# Mutating a minibinder against an M67 family metallopeptidase

The starting design is a helical minibinder of 73 residues. Its first two helices sit against an M67 family metallopeptidase from a Chloroflexota bacterium.

Target: MGEGQGEGETGDKRVGSPVPTFRIPNMPFLIPKHVLANIISHALETDPEECCGVLIGVENSAEEARRIQNNHSQPIRRYEMDPIALARAESEADVKGRRIVAIYHSHTHSQAYPSQTDVDNAVQSWWTEPYYVLISLVEKTRPIVRAYRISEDATVTETPITTDGQPYIETTR

Starting design: MSEEERRRRRRRRGNRRQARRILYLLAAHAIRHGLTFEETKASLEEIFEMMPGLAEFFDEVAAEIKRRLEEAQ

The two are predicted to dock like this:
């Protein structure tokens, strides 16, 4: 397994332009209400086990949810998407000119934040392009959904969620 | 470099990343469920049939899966 030596650049300065464009903006992620409702329902239906799946769409916008069976041996605290179902979902999206824009799973007894295991899996698999969406059921009557980017250096950054052009929930930072 | 060449390079990079993701997920699944390399290779074949752009990576991925399953024993 080869690991490329990544040179972190401070991208704040460019030749001929002192504009502080240091970071790629963490663009808001659009999740339509019906998609948001679908994944929340999935989490509630699967509780007390974690649910998982993917969101299909383009760029920073989800269009549909694909529920995927959680095959993990410890599904109350962990998730594992069935690999064949995941591949099928991705292939079907590609045929339609769409892609997996997010991976989602639920936390049945903890906050909507990626665990160390979630971060490690994203980094080791090089799957850092999609948003990582967490649904927390720590309060069963008030599910909370948050979105994150996980970078190759394991940095977790919260992404604002919008629905129908409005903020869904204030980010924690 | 021509626009066509740039587009081909981007697609190959994307395909390599996708192949690595499949490698990682499928190996982890096989180890977690005690699957044999032959069972896992059959799944890999099914996945790659759905994603023909990954064909050039098949042997590399299969070999690494085999290595990981042997190390997990």
């Amino acid at each position: 397994m080869g690991e490329g030596q990544g040179e972190g650049e401070t991208g704040d300065k460019r030749v001929g332009s002192p504009v502080p464009t240091f970071r790629i903006p963490n663009m808001p992620f659009l999740i339509p209400k019906h998609v948001l409702a679908n994944i929340i329902s999935h989490a509630l239906e699967t509780d007390p086990e974690e649910c998982c799946g993917v969101l299909i769409g383009v760029e920073n916008s989800a269009e549909e949810a694909r529920r995927i069976q959680n095959n993990h041996s410890q599904p109350i605290r962990r998730y594992e998407m069935d690999p064949i179902a995941l591949a099928r979902a991705e292939s079907e999206a590609d045929v339609k000119g769409r892609r997996i824009v997010a991976i989602y799973h639920s936390h049945t007894h903890s906050q909507a934040y990626p665990s160390q295991t979630d971060v490690d899996n994203a980094v080791q698999s090089w799957w850092t392009e999609p948003y990582y969406v967490l649904i927390s059921l720590v309060e069963k009557t008030r599910p909370i959904v948050r979105a994150y980017r996980i970078s190759e250096d394991a940095t977790v950054t919260e992404t604002p969620i919008t629905t129908d052009g409005q903020p869904y929930i204030e980010t924690t930072r | 470099m021509s626009e066509e060449e740039r587009r081909r390079r981007r697609r190959r990079r994307g395909n390599r990343r996708q192949a690595r993701r499949i490698l990682y997920l499928l190996a982890a699944h096989a180890i977690r469920h005690g699957l044999t390399f032959e069972e896992t290779k059959a799944s890999l074949e099914e996945i790659f049939e759905m994603m023909p752009g990954l064909a050039e990576f098949f042997d590399e991925v299969a070999a690494e899966i085999k290595r990981r399953l042997e190390e997990a024993q």

The first helix reaches from the target's Trp126 loop to its Glu80, while the second rests on target Ile84, Ala87 and Arg88. All structures and binding changes here are computed, with none measured in the lab. Each round mutates the template, meaning the best design so far.

## Round 1: R17Y/R20W/R21F

In the first helix, Arg17 and Arg20 lie against target Trp126, and Arg21 against Trp127. Arg17 also forms salt bridges with target Glu129 and Glu152, and Arg21 with Glu90. Do aromatic replacements improve predicted recognition?

No, it worsens sharply, and the binder cannot be placed reliably. Rings probably cannot make up for the lost charge pairing.

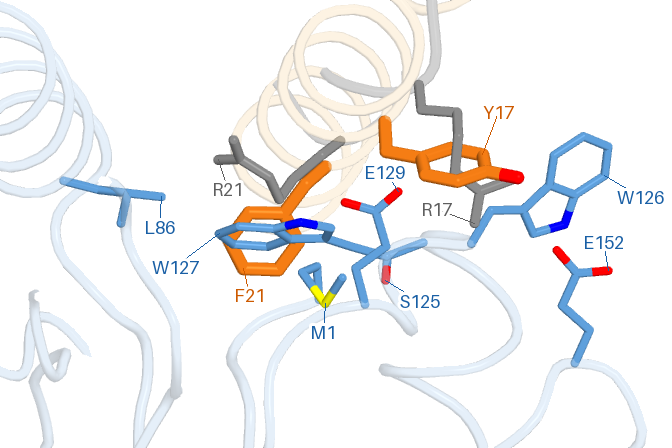
R17Y and R21F near target Trp126, Trp127 and Glu129, with old side chains gray, new ones orange and target residues blue. Each close-up shows one of several predicted models, with close polar atoms joined by dashes; the discussion ignores those that don't recur across predictions.

## Round 2: R20M/I47Y/R68V

Arg20 hydrogen-bonds to the backbone of target Gln124, second-helix Ile47 nestles against target Ile84 and Ala87, and third-helix Arg68 makes no lasting contact. Is this variant predicted to bind worse than the template?

Yes, far worse, with no dependable placement. Tyrosine may be too bulky at 47, though no mutation is tested alone.

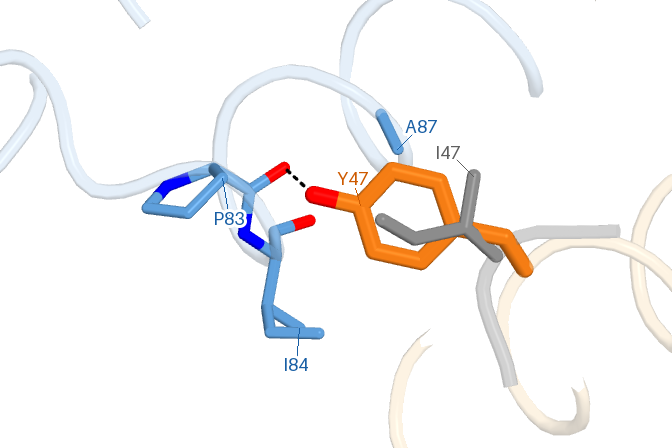
I47Y beside target Pro83, Ile84 and Ala87.

## Round 3: R32Y/E46L/I47V

Arg32 engages target His72 and Glu80. Glu46 pairs with target Arg88 and, like Ile47, touches target Ile84. Does the modelled binder become less sticky?

Yes, much less, and its position is uncertain. Lost salt bridges and thinner packing could both contribute.

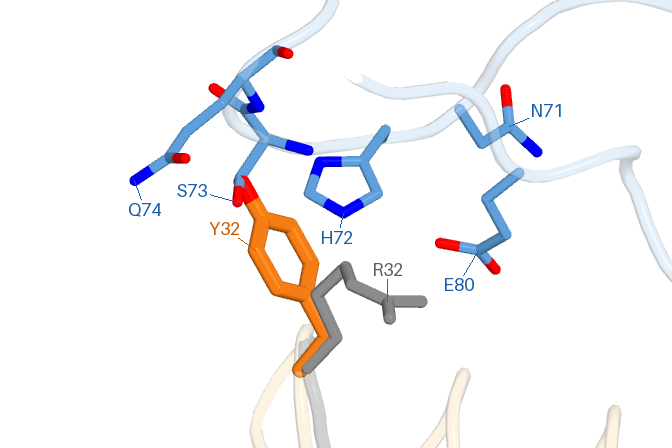
R32Y overlaid on the template's pose, near target His72, Ser73 and Glu80.

## Round 4: L26I/S43H

First-helix Leu26 rests on target Pro83, while second-helix Ser43 grazes target Ile84. Would these mutations change predicted binding?

Yes, it weakens. The new side chains keep the same partners, so the contacts do not explain the loss.

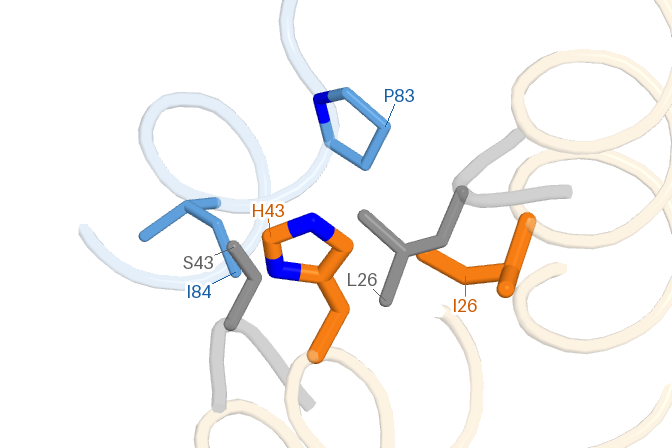
L26I and S43H beside target Pro83 and Ile84.

## Round 5: Y24M/L25M

Midway along the first helix, Tyr24 hydrogen-bonds to target Asn121 and Gln124 and leans on Ser125. Leu25 only brushes target Leu86. Do methionines improve computed recognition?

No, it is essentially unaffected, and the template stays. Met24 touches target Gln124 and Ser125 without hydrogen bonds, while Met25 settles on target Pro83 and Leu86. Added packing may offset the lost bonds.

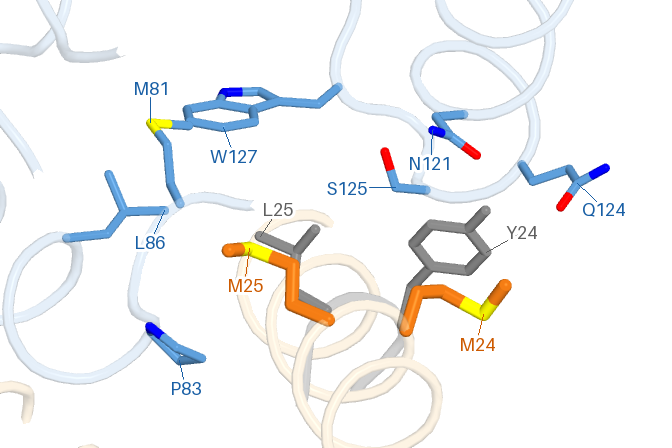
Y24M and L25M among target Pro83, Leu86, Asn121, Gln124 and Ser125.

## Round 6: H33F/M50S

His33 hydrogen-bonds to target Glu80 and the Asn71 backbone. Met50 covers target Ala87 and Arg88. Is the variant a poorer binder in the prediction?

Yes, by a wide margin. The binder adopts a different pose, with Phe33 against target Tyr79, Glu80 and Met81, and Ser50 out of steady contact. It has plausibly lost anchors on both helices.

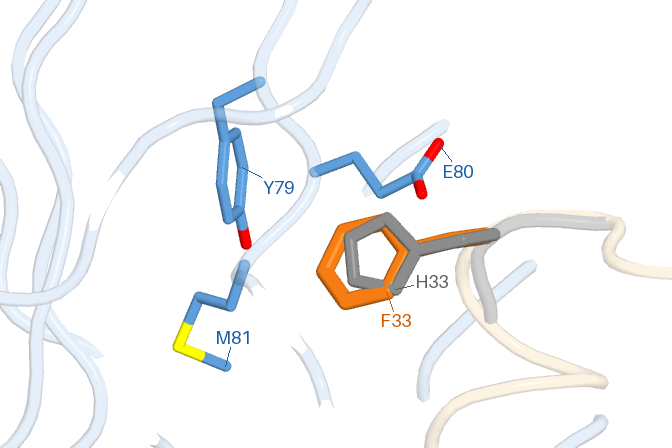
H33F near target Tyr79, Glu80 and Met81, with the old binder overlaid on the new pose.

## Round 7: R17Q/R21Q

These arginines pair with target Glu129, Glu152 and Glu90, and touch its Trp126 and Trp127. With glutamines, is the binder expected to lose stickiness?

Yes, a great deal, and no convincing pose emerges. Glutamine is polar but neutral, so this and round 1 suggest that charge matters at one or both positions.

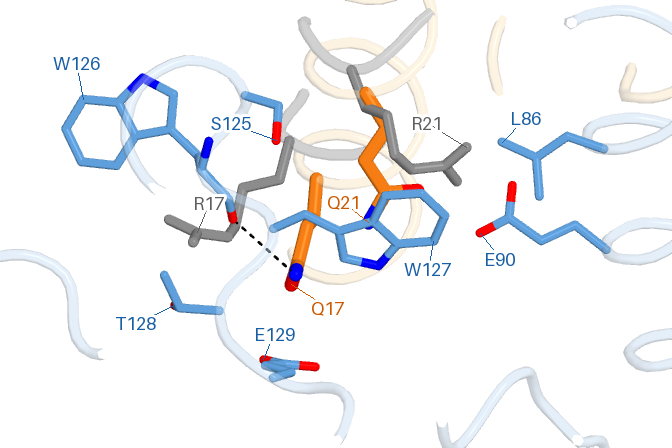
R17Q and R21Q near target Glu90, Trp126, Trp127 and Glu129.

## Round 8: R20Q/R32D

Arg20 contacts target Gln124 and Trp126, while Arg32 bonds to target His72 and Glu80. Would the variant bind any differently in the model?

No, essentially not, so neither mutation is kept. Gln20 just skims target Trp126. Asp32 hydrogen-bonds to the side chain and backbone of target Ser73, but sits near the like-charged Glu80. Binder Arg17 and His33 lose hydrogen bonds, so gains and losses may cancel.

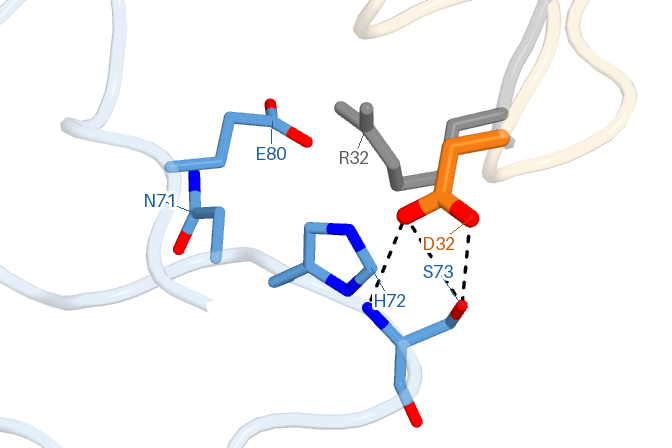
R32D near target His72, Ser73 and Glu80.

## Round 9: E46D/M51K

Glu46 touches target Ile84 and Arg88. Met51, in the loop after the second helix, lies on target Ala87 and Glu90. Does this pair improve predicted recognition?

No, it drops steeply. The shorter Asp46 loses steady contact, Lys51 trades packing for a salt bridge with target Asp94, and binder Tyr24 no longer leans on target Asn121. The new bridge apparently cannot repay these losses.

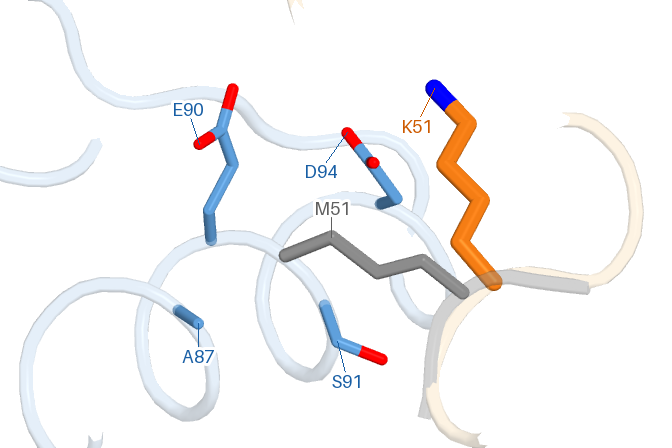
M51K near target Ala87, Glu90 and Asp94.

## Round 10: R17G/I47D

Arg17 holds the target's Trp126 loop, and Ile47 meets its Ile84 and Ala87. Is computed binding worse than the template's?

Yes, much worse, with no trustworthy pose. Glycine removes the salt bridges, and aspartate would put a charge against a nonpolar patch. Either could be responsible.

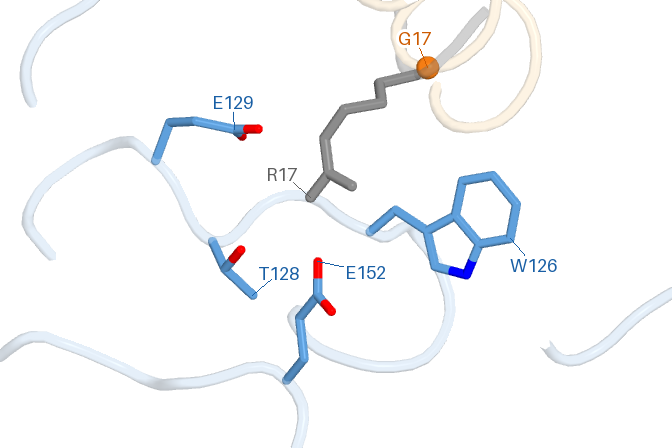
R17G overlaid on the template's pose, near target Trp126, Glu129 and Glu152.

## Round 11: H29N/R32D

Late in the first helix, His29 hydrogen-bonds to target Glu80 and touches Pro83, while Arg32 engages target His72 and Glu80. Does predicted stickiness fall?

No, it rises, and this variant becomes the template. Asn29 keeps the packing and makes a backbone hydrogen bond with target Glu80. Asp32 bonds to and presses against target Ser73, although binder His33 loses its bond to target Glu80. Shorter side chains may fit this loop better, but neither mutation is isolated.

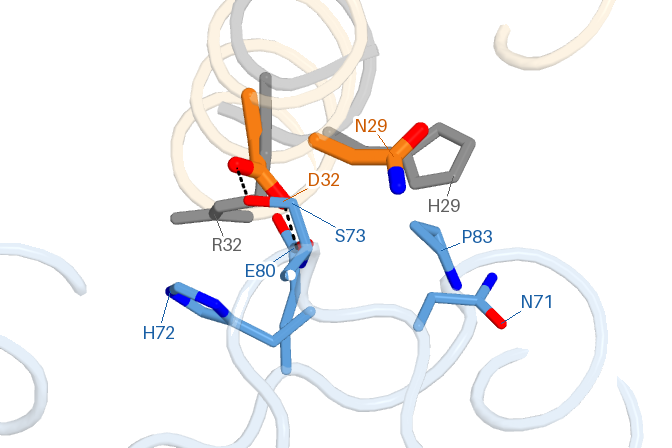
H29N and R32D near target Ser73, Glu80 and Pro83.

## Round 12: R21E/Y24E/D32E

Arg21 pairs with target Glu90, Tyr24 bonds to target Asn121 and Gln124, and Asp32 holds target Ser73. Would glutamates alter predicted binding?

Yes, it becomes far weaker, and the binder finds no reliable position. Repulsion between Glu21 and target Glu90 is one plausible cause.

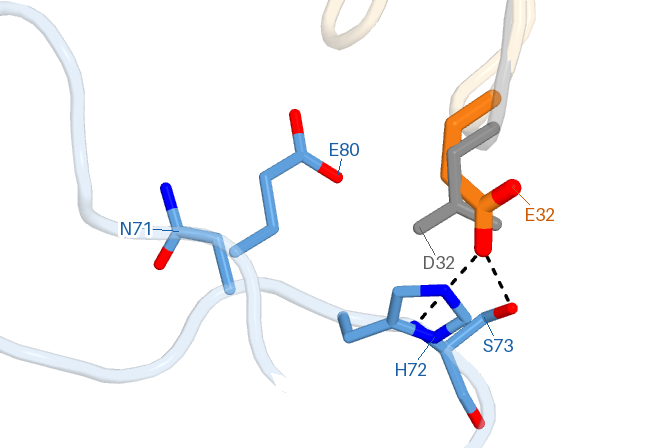
D32E near target Asn71, His72, Ser73 and Glu80.

## Round 13: E5R/R9E

Glu5 and Arg9, early in the first helix, have no lasting target contact. Does swapping their charges improve modelled recognition?

No, it is about the same, and the swap is dropped. The replacements also stay clear of the target, which probably explains why.

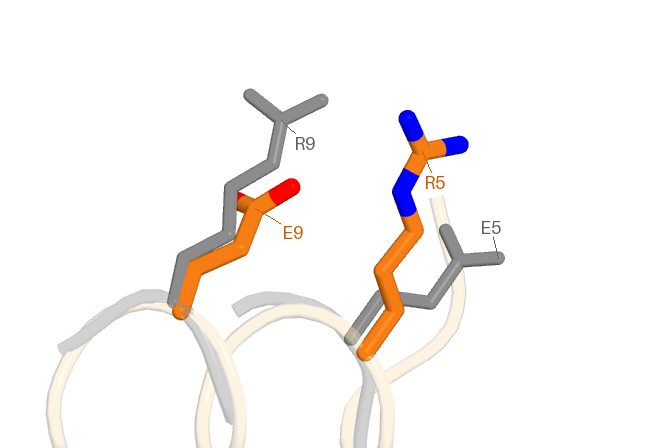
E5R and R9E, with no target residue close enough to draw.

## Round 14: R21K/A28W

Arg21 contacts target Glu90 and Trp127, while first-helix Ala28 lightly touches target Glu80. Is the variant predicted to bind worse?

Yes, far worse. The pose shifts, Trp28 meets target Gln124, and Lys21 takes over target Trp126 and Glu129 from binder Arg17. New contacts by binder Asn15, Gln18 and Ile22 evidently fall short. Tryptophan's bulk or lysine's different geometry could drive the shift.

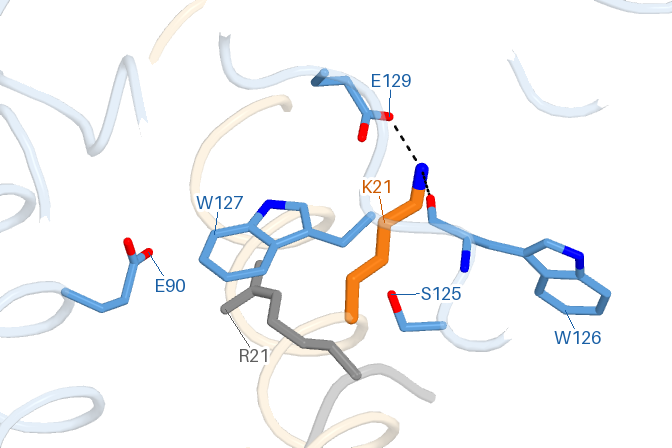
R21K near target Glu90, Trp126, Trp127 and Glu129.

## Round 15: R9E/N29E

Arg9 has no steady target partner, and Asn29 rests on target Glu80 and Pro83. Does the binder become less sticky in the model?

No, it is about equally sticky, so the template is unchanged. Glu29 keeps the packing and hydrogen-bonds to target Asn71, and binder His33 now touches target Ser73. Repulsion from target Glu80 and Asp82 may cancel those gains.

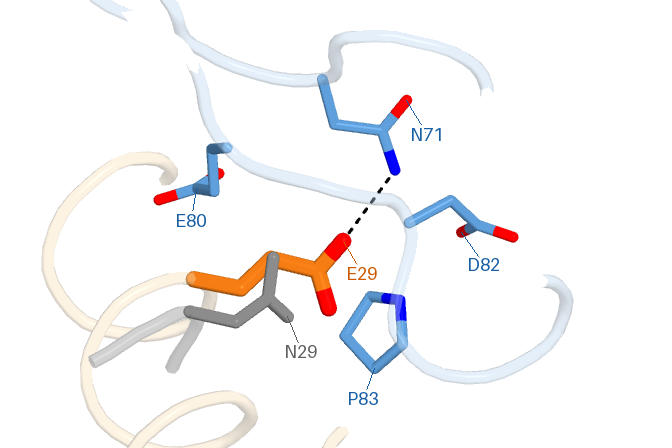
N29E near target Asn71, Glu80, Asp82 and Pro83.

## Round 16: E5R/R20H/N29E

Glu5 is clear of the target. Arg20 bonds to the target's Gln124 backbone and lies on its Ser125 and Trp126, while Asn29 touches target Glu80 and Pro83. Would predicted binding differ from the template's?

Yes, it strengthens, and all three mutations are kept. His20 preserves arginine's contacts and adds a hydrogen bond to target Trp126. Glu29 behaves as in round 15, and Arg5 makes no steady contact. E5R and N29E each made little difference alongside R9E, so His20 is the likeliest contributor, though it is never tested alone.

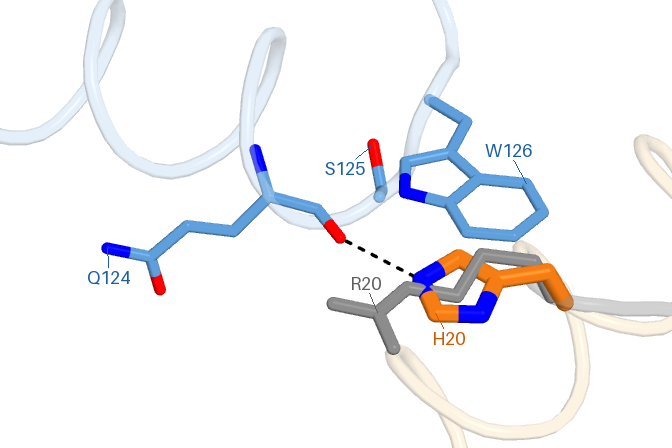
R20H beside target Gln124, Ser125 and Trp126.

## The final design

The best design overall carries E5R/R20H/H29E/R32D relative to the start. It is predicted to bind far better, with a confidently modelled interface.

Final design: MSEERRRRRRRRRGNRRQAHRILYLLAAEAIDHGLTFEETKASLEEIFEMMPGLAEFFDEVAAEIKRRLEEAQ

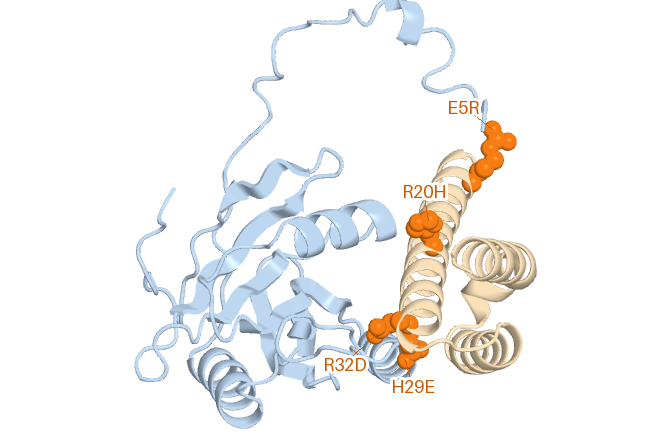
The final complex, with the target pale blue, the binder pale orange and side chains that differ from the start as orange spheres.

## What this target wants

The predictions favor arginines at binder positions 17 and 21, pairing with target Glu129, Glu152 and Glu90 beside Trp126 and Trp127. Histidine at 20 appears to suit that same tryptophan loop. Tyrosine at 24 supplies hydrogen bonds, though methionine is tolerated together with Met25.

Along the target's Pro83 to Ala87 face, they favor keeping the binder's nonpolar Leu26, Ile47, Met50 and Met51, with Glu46 long enough to reach target Arg88. Near target Asn71 and Ser73, they favor hydrogen-bonding side chains: asparagine or glutamate at 29, aspartate at 32 and histidine at 33.

Variants that replace Arg17 or Arg21, put a bulky ring at 28 or 33, or disturb the nonpolar cluster are all predicted to bind worse. Those changes look best avoided, although each comes with other mutations that may share the blame.